The target is an archaeal nucleotidyltransferase domain-containing protein.

Target sequence: MKSNWSLRNREGEVRKRKELKAIFAKHHVKLAYLFGSHARRTVSQFSDVDIAVLFEKKREKREIDRLRIELMNLLKAEALDLIPLNHAPPLLKYQVVREGIVLYGKKCASTFEVKALEEYFDFKPYEERFFEKMEERLQRGEYGK

Starting minibinder sequence: DIEDEIINILKSFMDVAEEEAAESGLSFSIMYSLALSALKRAFKRVVSEENLSDEEYKKVSKYFKSAKNYILDLFYFYDDDDEDE

Co-folded model of the target and the binder:
């Protein structure tokens, strides 16, 4: 019961992919990724689906919520996180690029991925300094005295 | 309690992230990336140290995912709030 099981195409997944493309086009999505971490103890099926989308233009919350509901219905997901990439922190964009699978708009993917990597590497020195400070505080007993 | 420990750890990480943003004048994109990184580290620490049951892990994962989504929503809509000002 390994990764082969989650990545193998089924005819149902092919049909859903065609329907996904129609929904993304309807909502003016340029690029979409499926992503999400495996649970430390188990791999969740569709109940823990994370989808990241880059719209042609930044969308309001209602438009994002409408897309999320349509995707939940198509995928029969009990929980689906829809994360807009038009205004997202560098760490998230990097995670999506590294862990995700392109669902839609592959022609836009390489440009987005280059920019996401650039932003992440600009961010990384700040992350390193932050955790050096956090580790120093924890070692001096601020976490437990 | 595990929930209290999680809250204290998250609070400590968020306080450090807010201090860095205030002191350095960091852009919002960097500030919210630090917050997400802090949340990720706190989650890993709780999971590795607390020997959670499957039910506890599921509960902790849900809590951290909700906090993550809250941070992402704040960042995504912050610039729209600036346009209203």
């Amino acid at each position: 019961m390994k990764s082969n099981w989650s990545l193998r195409n089924r005819e149902g997944e092919v049909r859903k992919r065609k329907e996904l493309k129609a929904i993304f086009a309807k909502h003016h999505v340029k690029l979409a990724y499926l992503f999400g971490s495996h649970a430390r103890r188990t791999v969740s099926q569709f109940s823990d689906v994370d989808i990241a989308v880059l719209f042609e233009k930044k969308r309001e919350k209602r438009e994002i919520d409408r897309l999320r509901i349509e995707l939940m219905n198509l995928l029969k997901a009990e929980a689906l996180d829809l994360i807009p990439l038009n205004h997202a922190p560098p760490l998230l964009k990097y995670q999506v690029v590294r862990e995700g699978i392109v669902l839609y708009g592959k022609k836009c993917a390489s440009t987005f991925e280059v920019k996401a990597l650039e932003e992440y590497f600009d961010f990384k020195p700040y992350e390193e300094r932050f955790f050096e400070k956090m580790e120093e505080r924890l070692q001096r007993g601020e976490y437990g005295k | 309690d595990i929930e209290d420990e999680i809250i204290n750890i998250l609070k400590s990480f968020m306080d450090v992230a807010e201090e860095e943003a205030a002191e350095s004048g960091l852009s919002f994109s960097i500030m919210y990336s630090l917050a997400l990184s802090a949340l990720k580290r706190a989650f890993k620490r709780v999971v590795s140290e607390e020997n959670l049951s499957d039910e506890e892990y599921k509960k902790v994962s849900k809590y951290f995912k909700s906090a993550k989504n809250y941070i992402l929503d704040l960042f995504y809509f912050y610039d729209d709030d600036d346009e209203d000002e």

Nothing here rests on measurement; every structure and outcome is a computed prediction.

Following Ser24 to Lys and Lys65 to Arg, the target is predicted to be bound worse than by the starting design, which remains the incumbent. The binder's Ser24 sits in a loop without a lasting contact, while its Lys65, on helix 3, forms salt bridges with target Asp50 and Asp81. The variant cannot be placed reliably on the target, so contacts do not explain the loss.

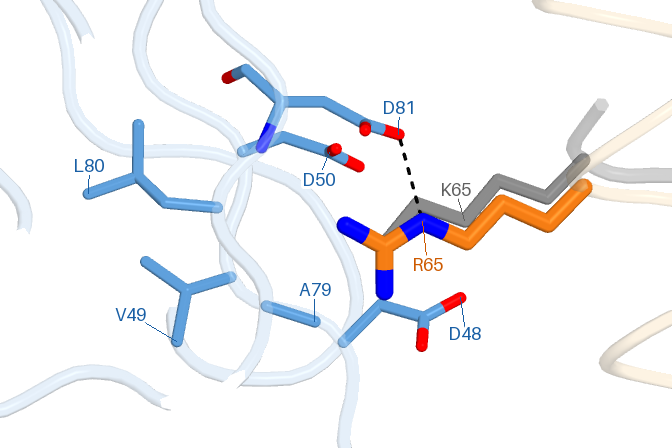
Lys65 to Arg, with the old side chain in gray, the new one in orange, and target residues including Asp48, Asp50 and Asp81 in blue. Throughout, dashed lines are the polar contacts of just the one model drawn; only those that persist from model to model count as bonds in the text.

Relative to the incumbent, Ile30 to Phe, Lys65 to Arg and Lys68 to Arg are together predicted to favor complex formation. On helix 2, Phe30 keeps isoleucine's contact with target Tyr126 and adds Pro90, Asp122 and Phe123. Arg65 extends its salt bridges to target Asp48, and position 68, previously unengaged, now pairs with target Asp50 and Asp81. Broader aromatic packing and fuller charge pairing may both contribute. All three changes are carried forward.

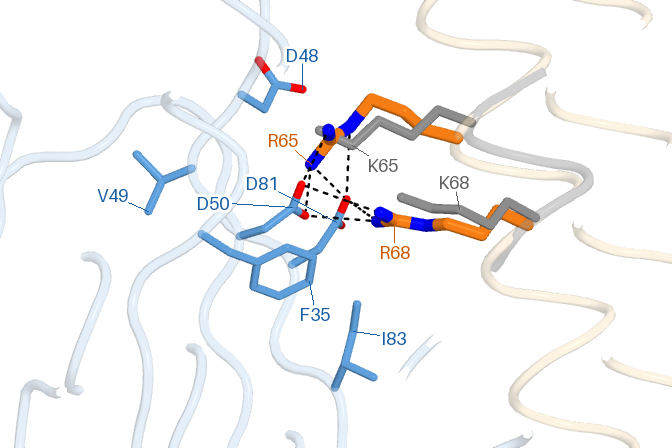
Lys65 to Arg and Lys68 to Arg, beside target Asp48, Asp50 and Asp81.

In terms of predicted binding, Ala17 to Ile with Leu36 to Lys makes the binder far inferior to the incumbent. Ala17, on helix 1, lies against target Phe130, and Leu36, on helix 2, against target Pro89. No dependable complex emerges. Crowding at the first site or a charge on the nonpolar surface of the second could be responsible.

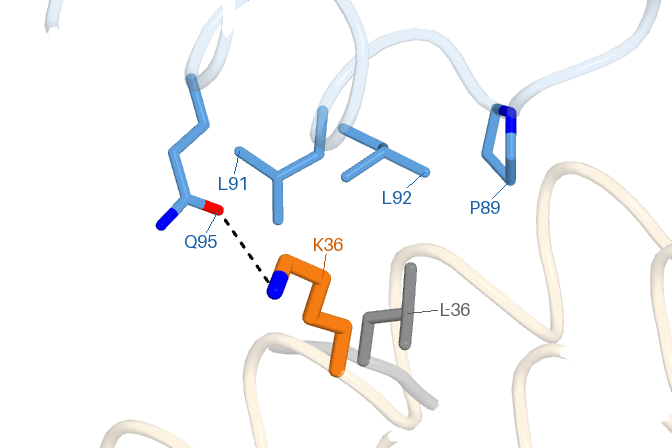
Leu36 to Lys, near target Pro89, Leu91 and Leu92.

Ser37 to Leu greatly improves predicted affinity for the target. Serine, on helix 2, hydrogen-bonds to target Glu127 and touches Phe131. Leucine gives up that bond but stays against both residues and also reaches target Leu91 and Phe130. The binder's Leu34 loses contact with target Glu127 and Phe130, while its Ser24 gains a hydrogen bond to target Arg129. Filling this largely hydrophobic site appears to be worth much more than the polar bond, and Leu37 joins the incumbent.

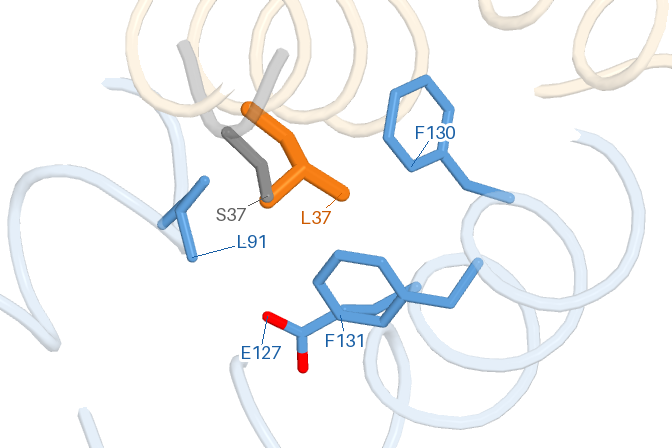
Ser37 to Leu, among target Leu91, Glu127, Phe130 and Phe131.

On this prediction, Tyr76 to Glu would make binding weaker. The tyrosine, on helix 3, rests against target Lys58, Ile64, Pro84 and His87 and hydrogen-bonds to the backbone of Arg59. Glutamate retains only target Lys58, now through a salt bridge, which seems a poor exchange for the ring's broad packing. Tyr76 stays.

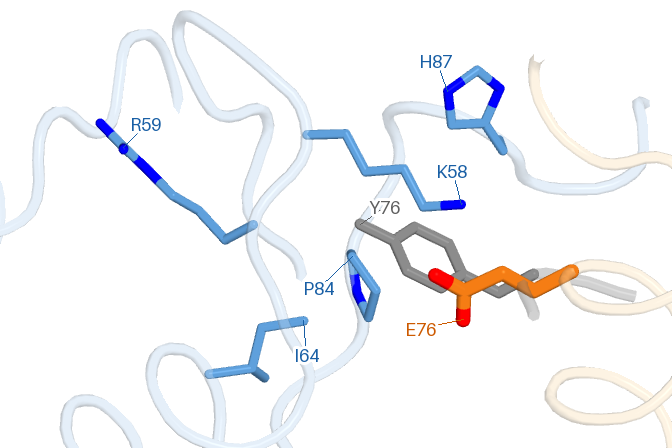
Tyr76 to Glu, with target Lys58, Arg59, Ile64, Pro84 and His87.

Following Phe77 to Ile, the target is expected to be bound about as well as by the incumbent. Phe77 leans on target Lys61, whereas isoleucine finds no consistent partner. That contact apparently contributes little, unlike those of the neighboring tyrosine. The change is not adopted.

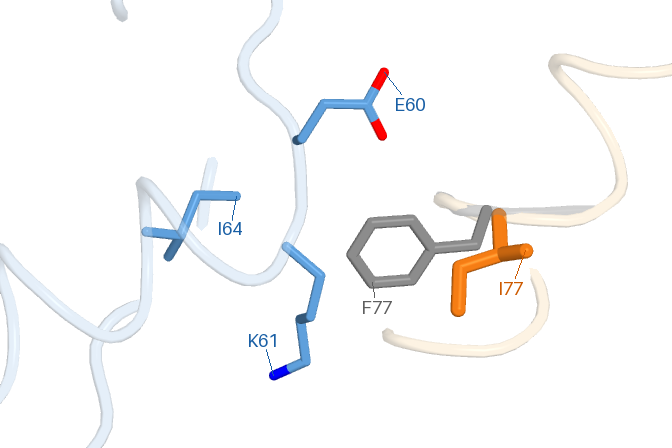
Phe77 to Ile, near target Glu60, Lys61 and Ile64.

Relative to the incumbent, Glu20 to Arg with Arg68 to Glu is predicted to strongly disfavor complex formation. Glu20, on helix 1, pairs with target Arg129 and Lys133, and Arg68 with target Asp50 and Asp81. Each reversal would bring like charges together. Repulsion is a plausible cause, although the variant's position is too uncertain to show it.

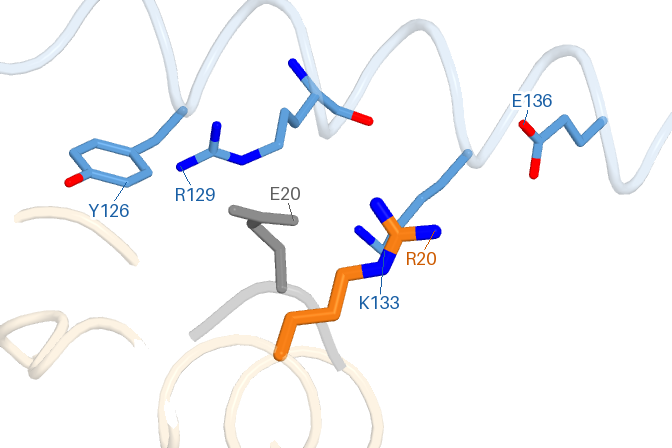
Glu20 to Arg, with the variant laid onto the earlier design's pose, near target Arg129 and Lys133.

For modelled binding, Leu37 to Val with Asp54 to Lys leaves the binder far inferior to the incumbent. Valine keeps target Leu91, Glu127 and Phe131 and adds Phe123, but no longer reaches Phe130. The binder's Asp54, on helix 3, only grazes target Phe46, and lysine there holds no contact. The shorter, beta-branched valine, also less suited to a helix, is the likelier cause, though it is not tested alone.

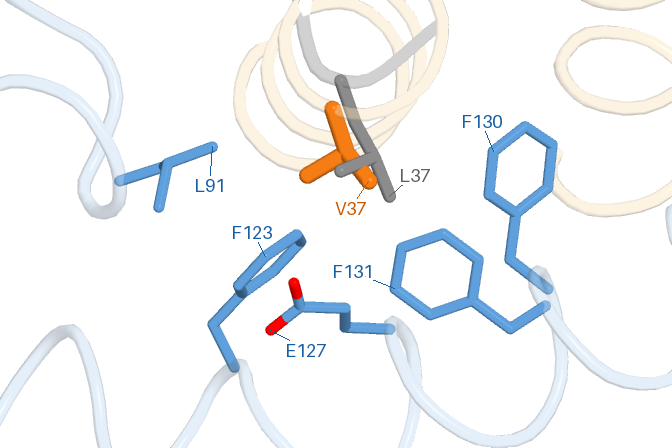
Leu37 to Val, among target Leu91, Phe123, Phe130 and Phe131.

Together, Leu26 to Lys, Ser29 to Gly and Arg68 to Ser sharply weaken predicted affinity. In the incumbent, loop residue Leu26 covers target Tyr126, Ser29 brushes target Pro89 and Pro90, and Arg68 bridges to target Asp50 and Asp81. With no trustworthy structure for the variant, lost nonpolar packing, a more flexible helix 2 and lost salt bridges all remain possible causes.

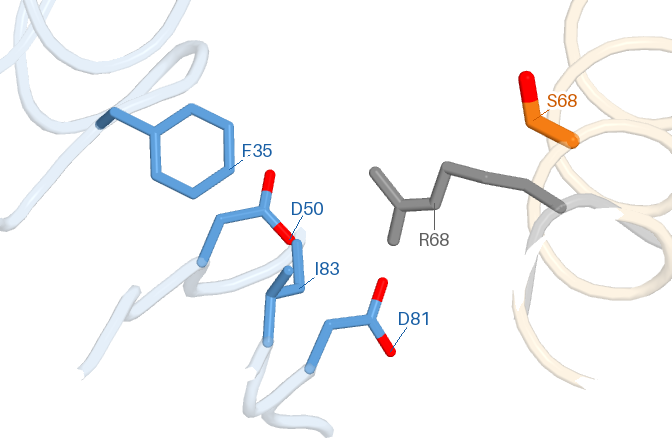
Arg68 to Ser, near target Phe35, Asp50, Asp81 and Ile83.

On this prediction, Ser33 to Ala, Arg65 to Ile and Tyr76 to Arg would make binding much weaker. The changes remove a hydroxyl that bonds to the backbone of target Leu91, a charge that pairs with target Asp48, Asp50 and Asp81, and the ring lying against target Ile64, Pro84 and His87. The resulting complex is poorly defined, and the damage cannot be apportioned.

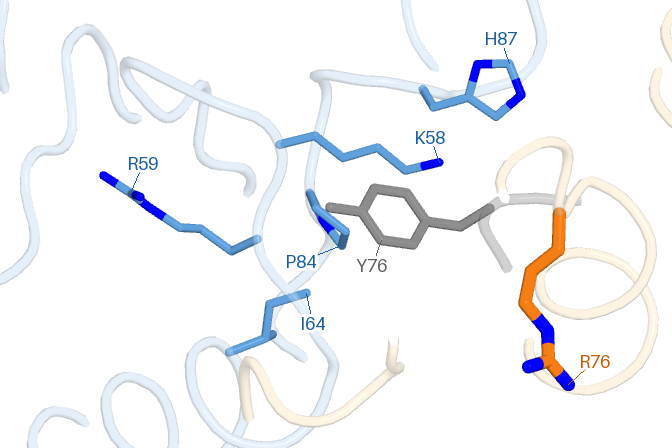
Tyr76 to Arg, with the variant laid onto the earlier design's pose, near target Lys58, Ile64 and His87.

Following Val16 to Tyr and Ser33 to Ile, the target is predicted to be bound far worse than by the incumbent. Val16, on helix 1, fits among target Phe130, Lys133, Met134 and Arg137, where tyrosine may be too large. Isoleucine at 33 adds bulk and cannot make serine's hydrogen bond to target Leu91. Both readings are inferences, since no credible bound arrangement is found.

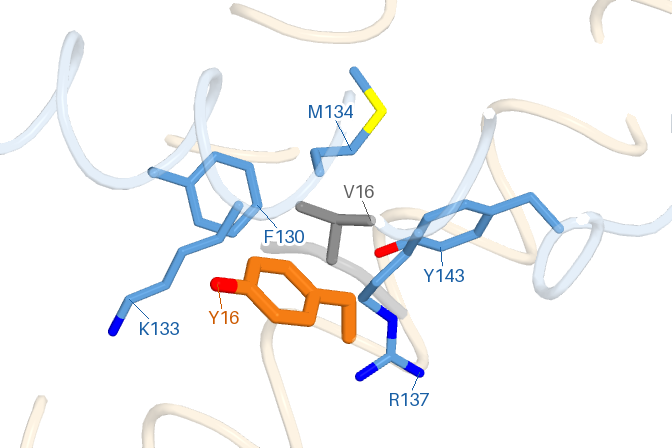
Val16 to Tyr, among target Phe130, Lys133, Met134 and Arg137.

Relative to the incumbent, Glu20 to Lys with Leu34 to Val is computed to disfavor the complex heavily. Lys20 touches target Phe130, but forfeits the salt bridges to Arg129 and Lys133 and puts its positive charge near Arg129. Val34, on helix 2, keeps target Phe123 and adds Phe130. Other helix 1 contacts also fall away, which suggests that repulsion unsettles this helix, without clearing the valine.

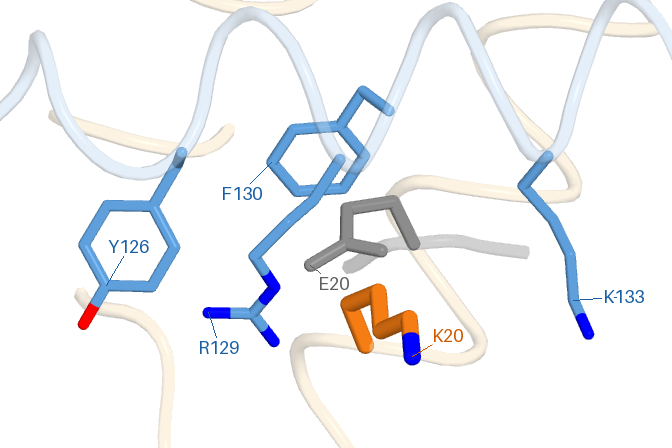
Glu20 to Lys, beside target Tyr126, Arg129, Phe130 and Lys133.

Val16 to Ile with Glu20 to Val improves predicted affinity. Ile16 meets the same target residues as valine with a little more bulk. Val20 loses glutamate's salt bridges but packs against target Tyr126 and Phe130 as well as Arg129 and Lys133. Meanwhile, the binder's Glu19 picks up a salt bridge to target Lys133, and its Glu23 one to target Arg129. Helix 1 thus seems to gain nonpolar packing while neighbors take over the charge pairing. Both changes are carried forward, their separate effects unknown.

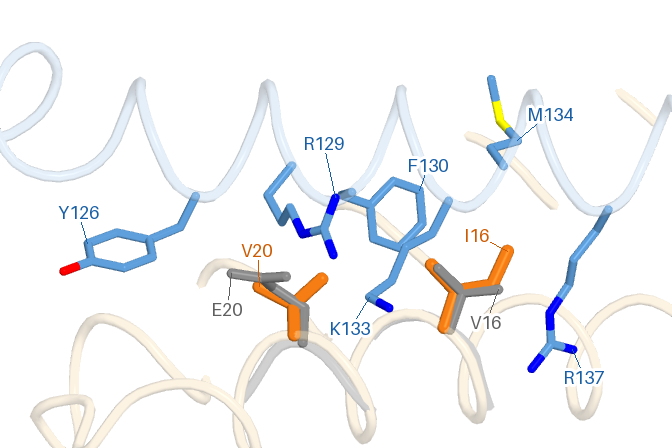
Val16 to Ile and Glu20 to Val, with target Tyr126, Arg129, Phe130, Lys133 and Met134.

On this prediction, Ala17 to Arg, Arg41 to Trp and Phe75 to Met would make binding weaker. Arg17 only skims target Phe130, against which alanine packs. Trp41, on helix 2, preserves arginine's contacts with target Phe130, Phe131 and Met134. Met75, on helix 3, keeps target Ala88 and Pro89 but loses both the packing and the backbone hydrogen bond with His87. The contacts point toward positions 17 and 75, though neither is isolated.

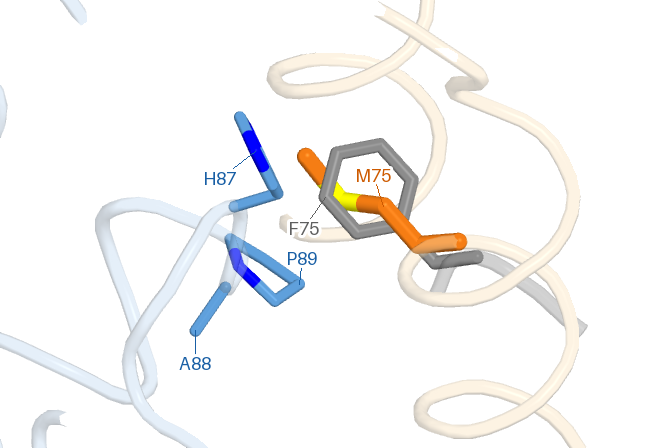
Phe75 to Met, beside target His87, Ala88 and Pro89.

Following Ser29 to Ala and Arg41 to Ser, the target is expected to be bound about as well as by the incumbent. Ala29 touches target Pro90 just as serine does. Ser41 keeps target Phe130 but loses Phe131 and Met134, so arginine's longer reach may be dispensable, unless the alanine offsets its loss. Neither change is kept.

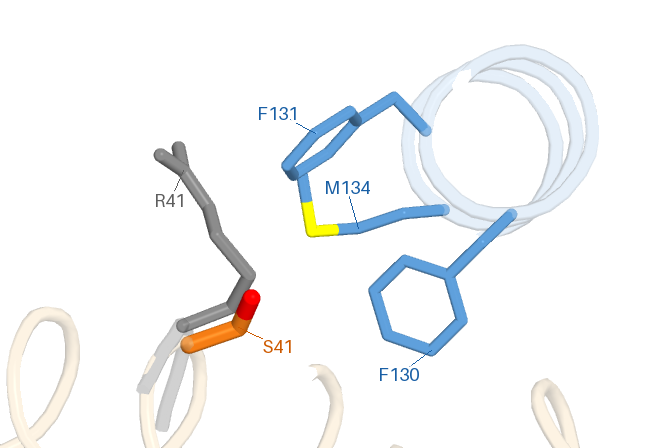
Arg41 to Ser, near target Phe130, Phe131 and Met134.

Relative to the incumbent, Arg45 to Phe is predicted to leave complex formation essentially unaffected. Arg45, on helix 2, has no persistent partner in the incumbent, while phenylalanine reaches target Leu138 and Tyr143. The contacts do not explain why this extra packing brings no clear gain, and Arg45 stays.

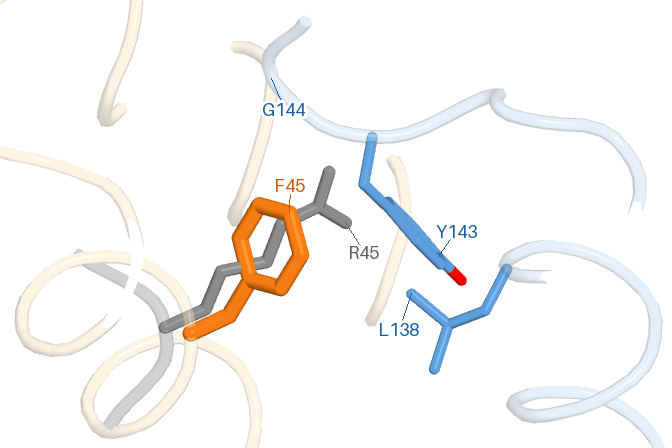
Arg45 to Phe, near target Leu138, Tyr143 and Gly144.

In terms of predicted binding, Ile16 to Trp, Val20 to Glu and Asn69 to Glu make the binder far inferior to the incumbent. Trp16 keeps target Phe130 and Arg137 but loses Lys133 and Met134. Glu20 surrenders valine's packing and merely brushes target Lys133. On helix 3, Glu69 trades a hydrogen bond to target Asp81 for a salt bridge to target Lys61. Since earlier incumbents accommodate Glu20, the bulky tryptophan may be displacing helix 1, but the other changes could share the blame.

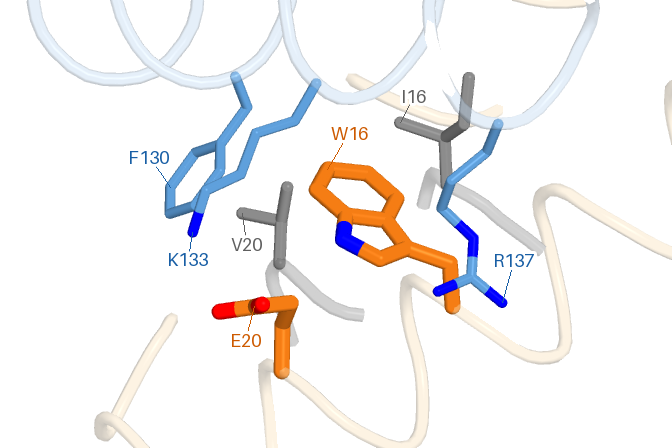
Ile16 to Trp and Val20 to Glu, with the old binder laid onto the new pose, near target Phe130, Lys133 and Arg137.

The best design overall carries Val16 to Ile, Glu20 to Val, Ile30 to Phe, Ser37 to Leu, Lys65 to Arg and Lys68 to Arg. It is predicted to bind far better than the starting design, through a confidently modelled interface.

Final sequence: DIEDEIINILKSFMDIAEEVAAESGLSFSFMYSLALLALKRAFKRVVSEENLSDEEYKKVSKYFRSARNYILDLFYFYDDDDEDE

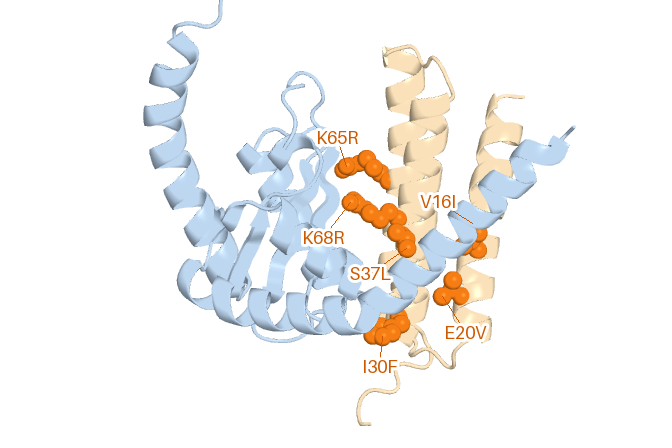
The final complex, with the target in pale blue, the binder in pale orange and the side chains that differ from the start as orange spheres.

The predictions favor a binder that covers the target's Phe123, Tyr126, Phe130, Phe131 and Met134 with well-sized nonpolar side chains. Leucine at binder position 37 has the clearest support, while Phe30, Ile16 and Val20 are supported only in combinations. The favored charges are complementary: binder Glu19 and Glu23 face target Arg129, Lys133 and Arg137, and binder Arg65 and Arg68 face target Asp50 and Asp81. The binder's Tyr76 is worth keeping, as probably are its Ser33 and Phe75, whereas positions 29, 41, 45 and 77 tolerate some substitution.

The predictions argue against glutamate at binder position 76. On the less direct evidence of combined changes, they also discourage large aromatics at 16, bulk at 17, positive charge at 20, 26 or 36, valine at 37, and removal of the positive charge at 65 or 68.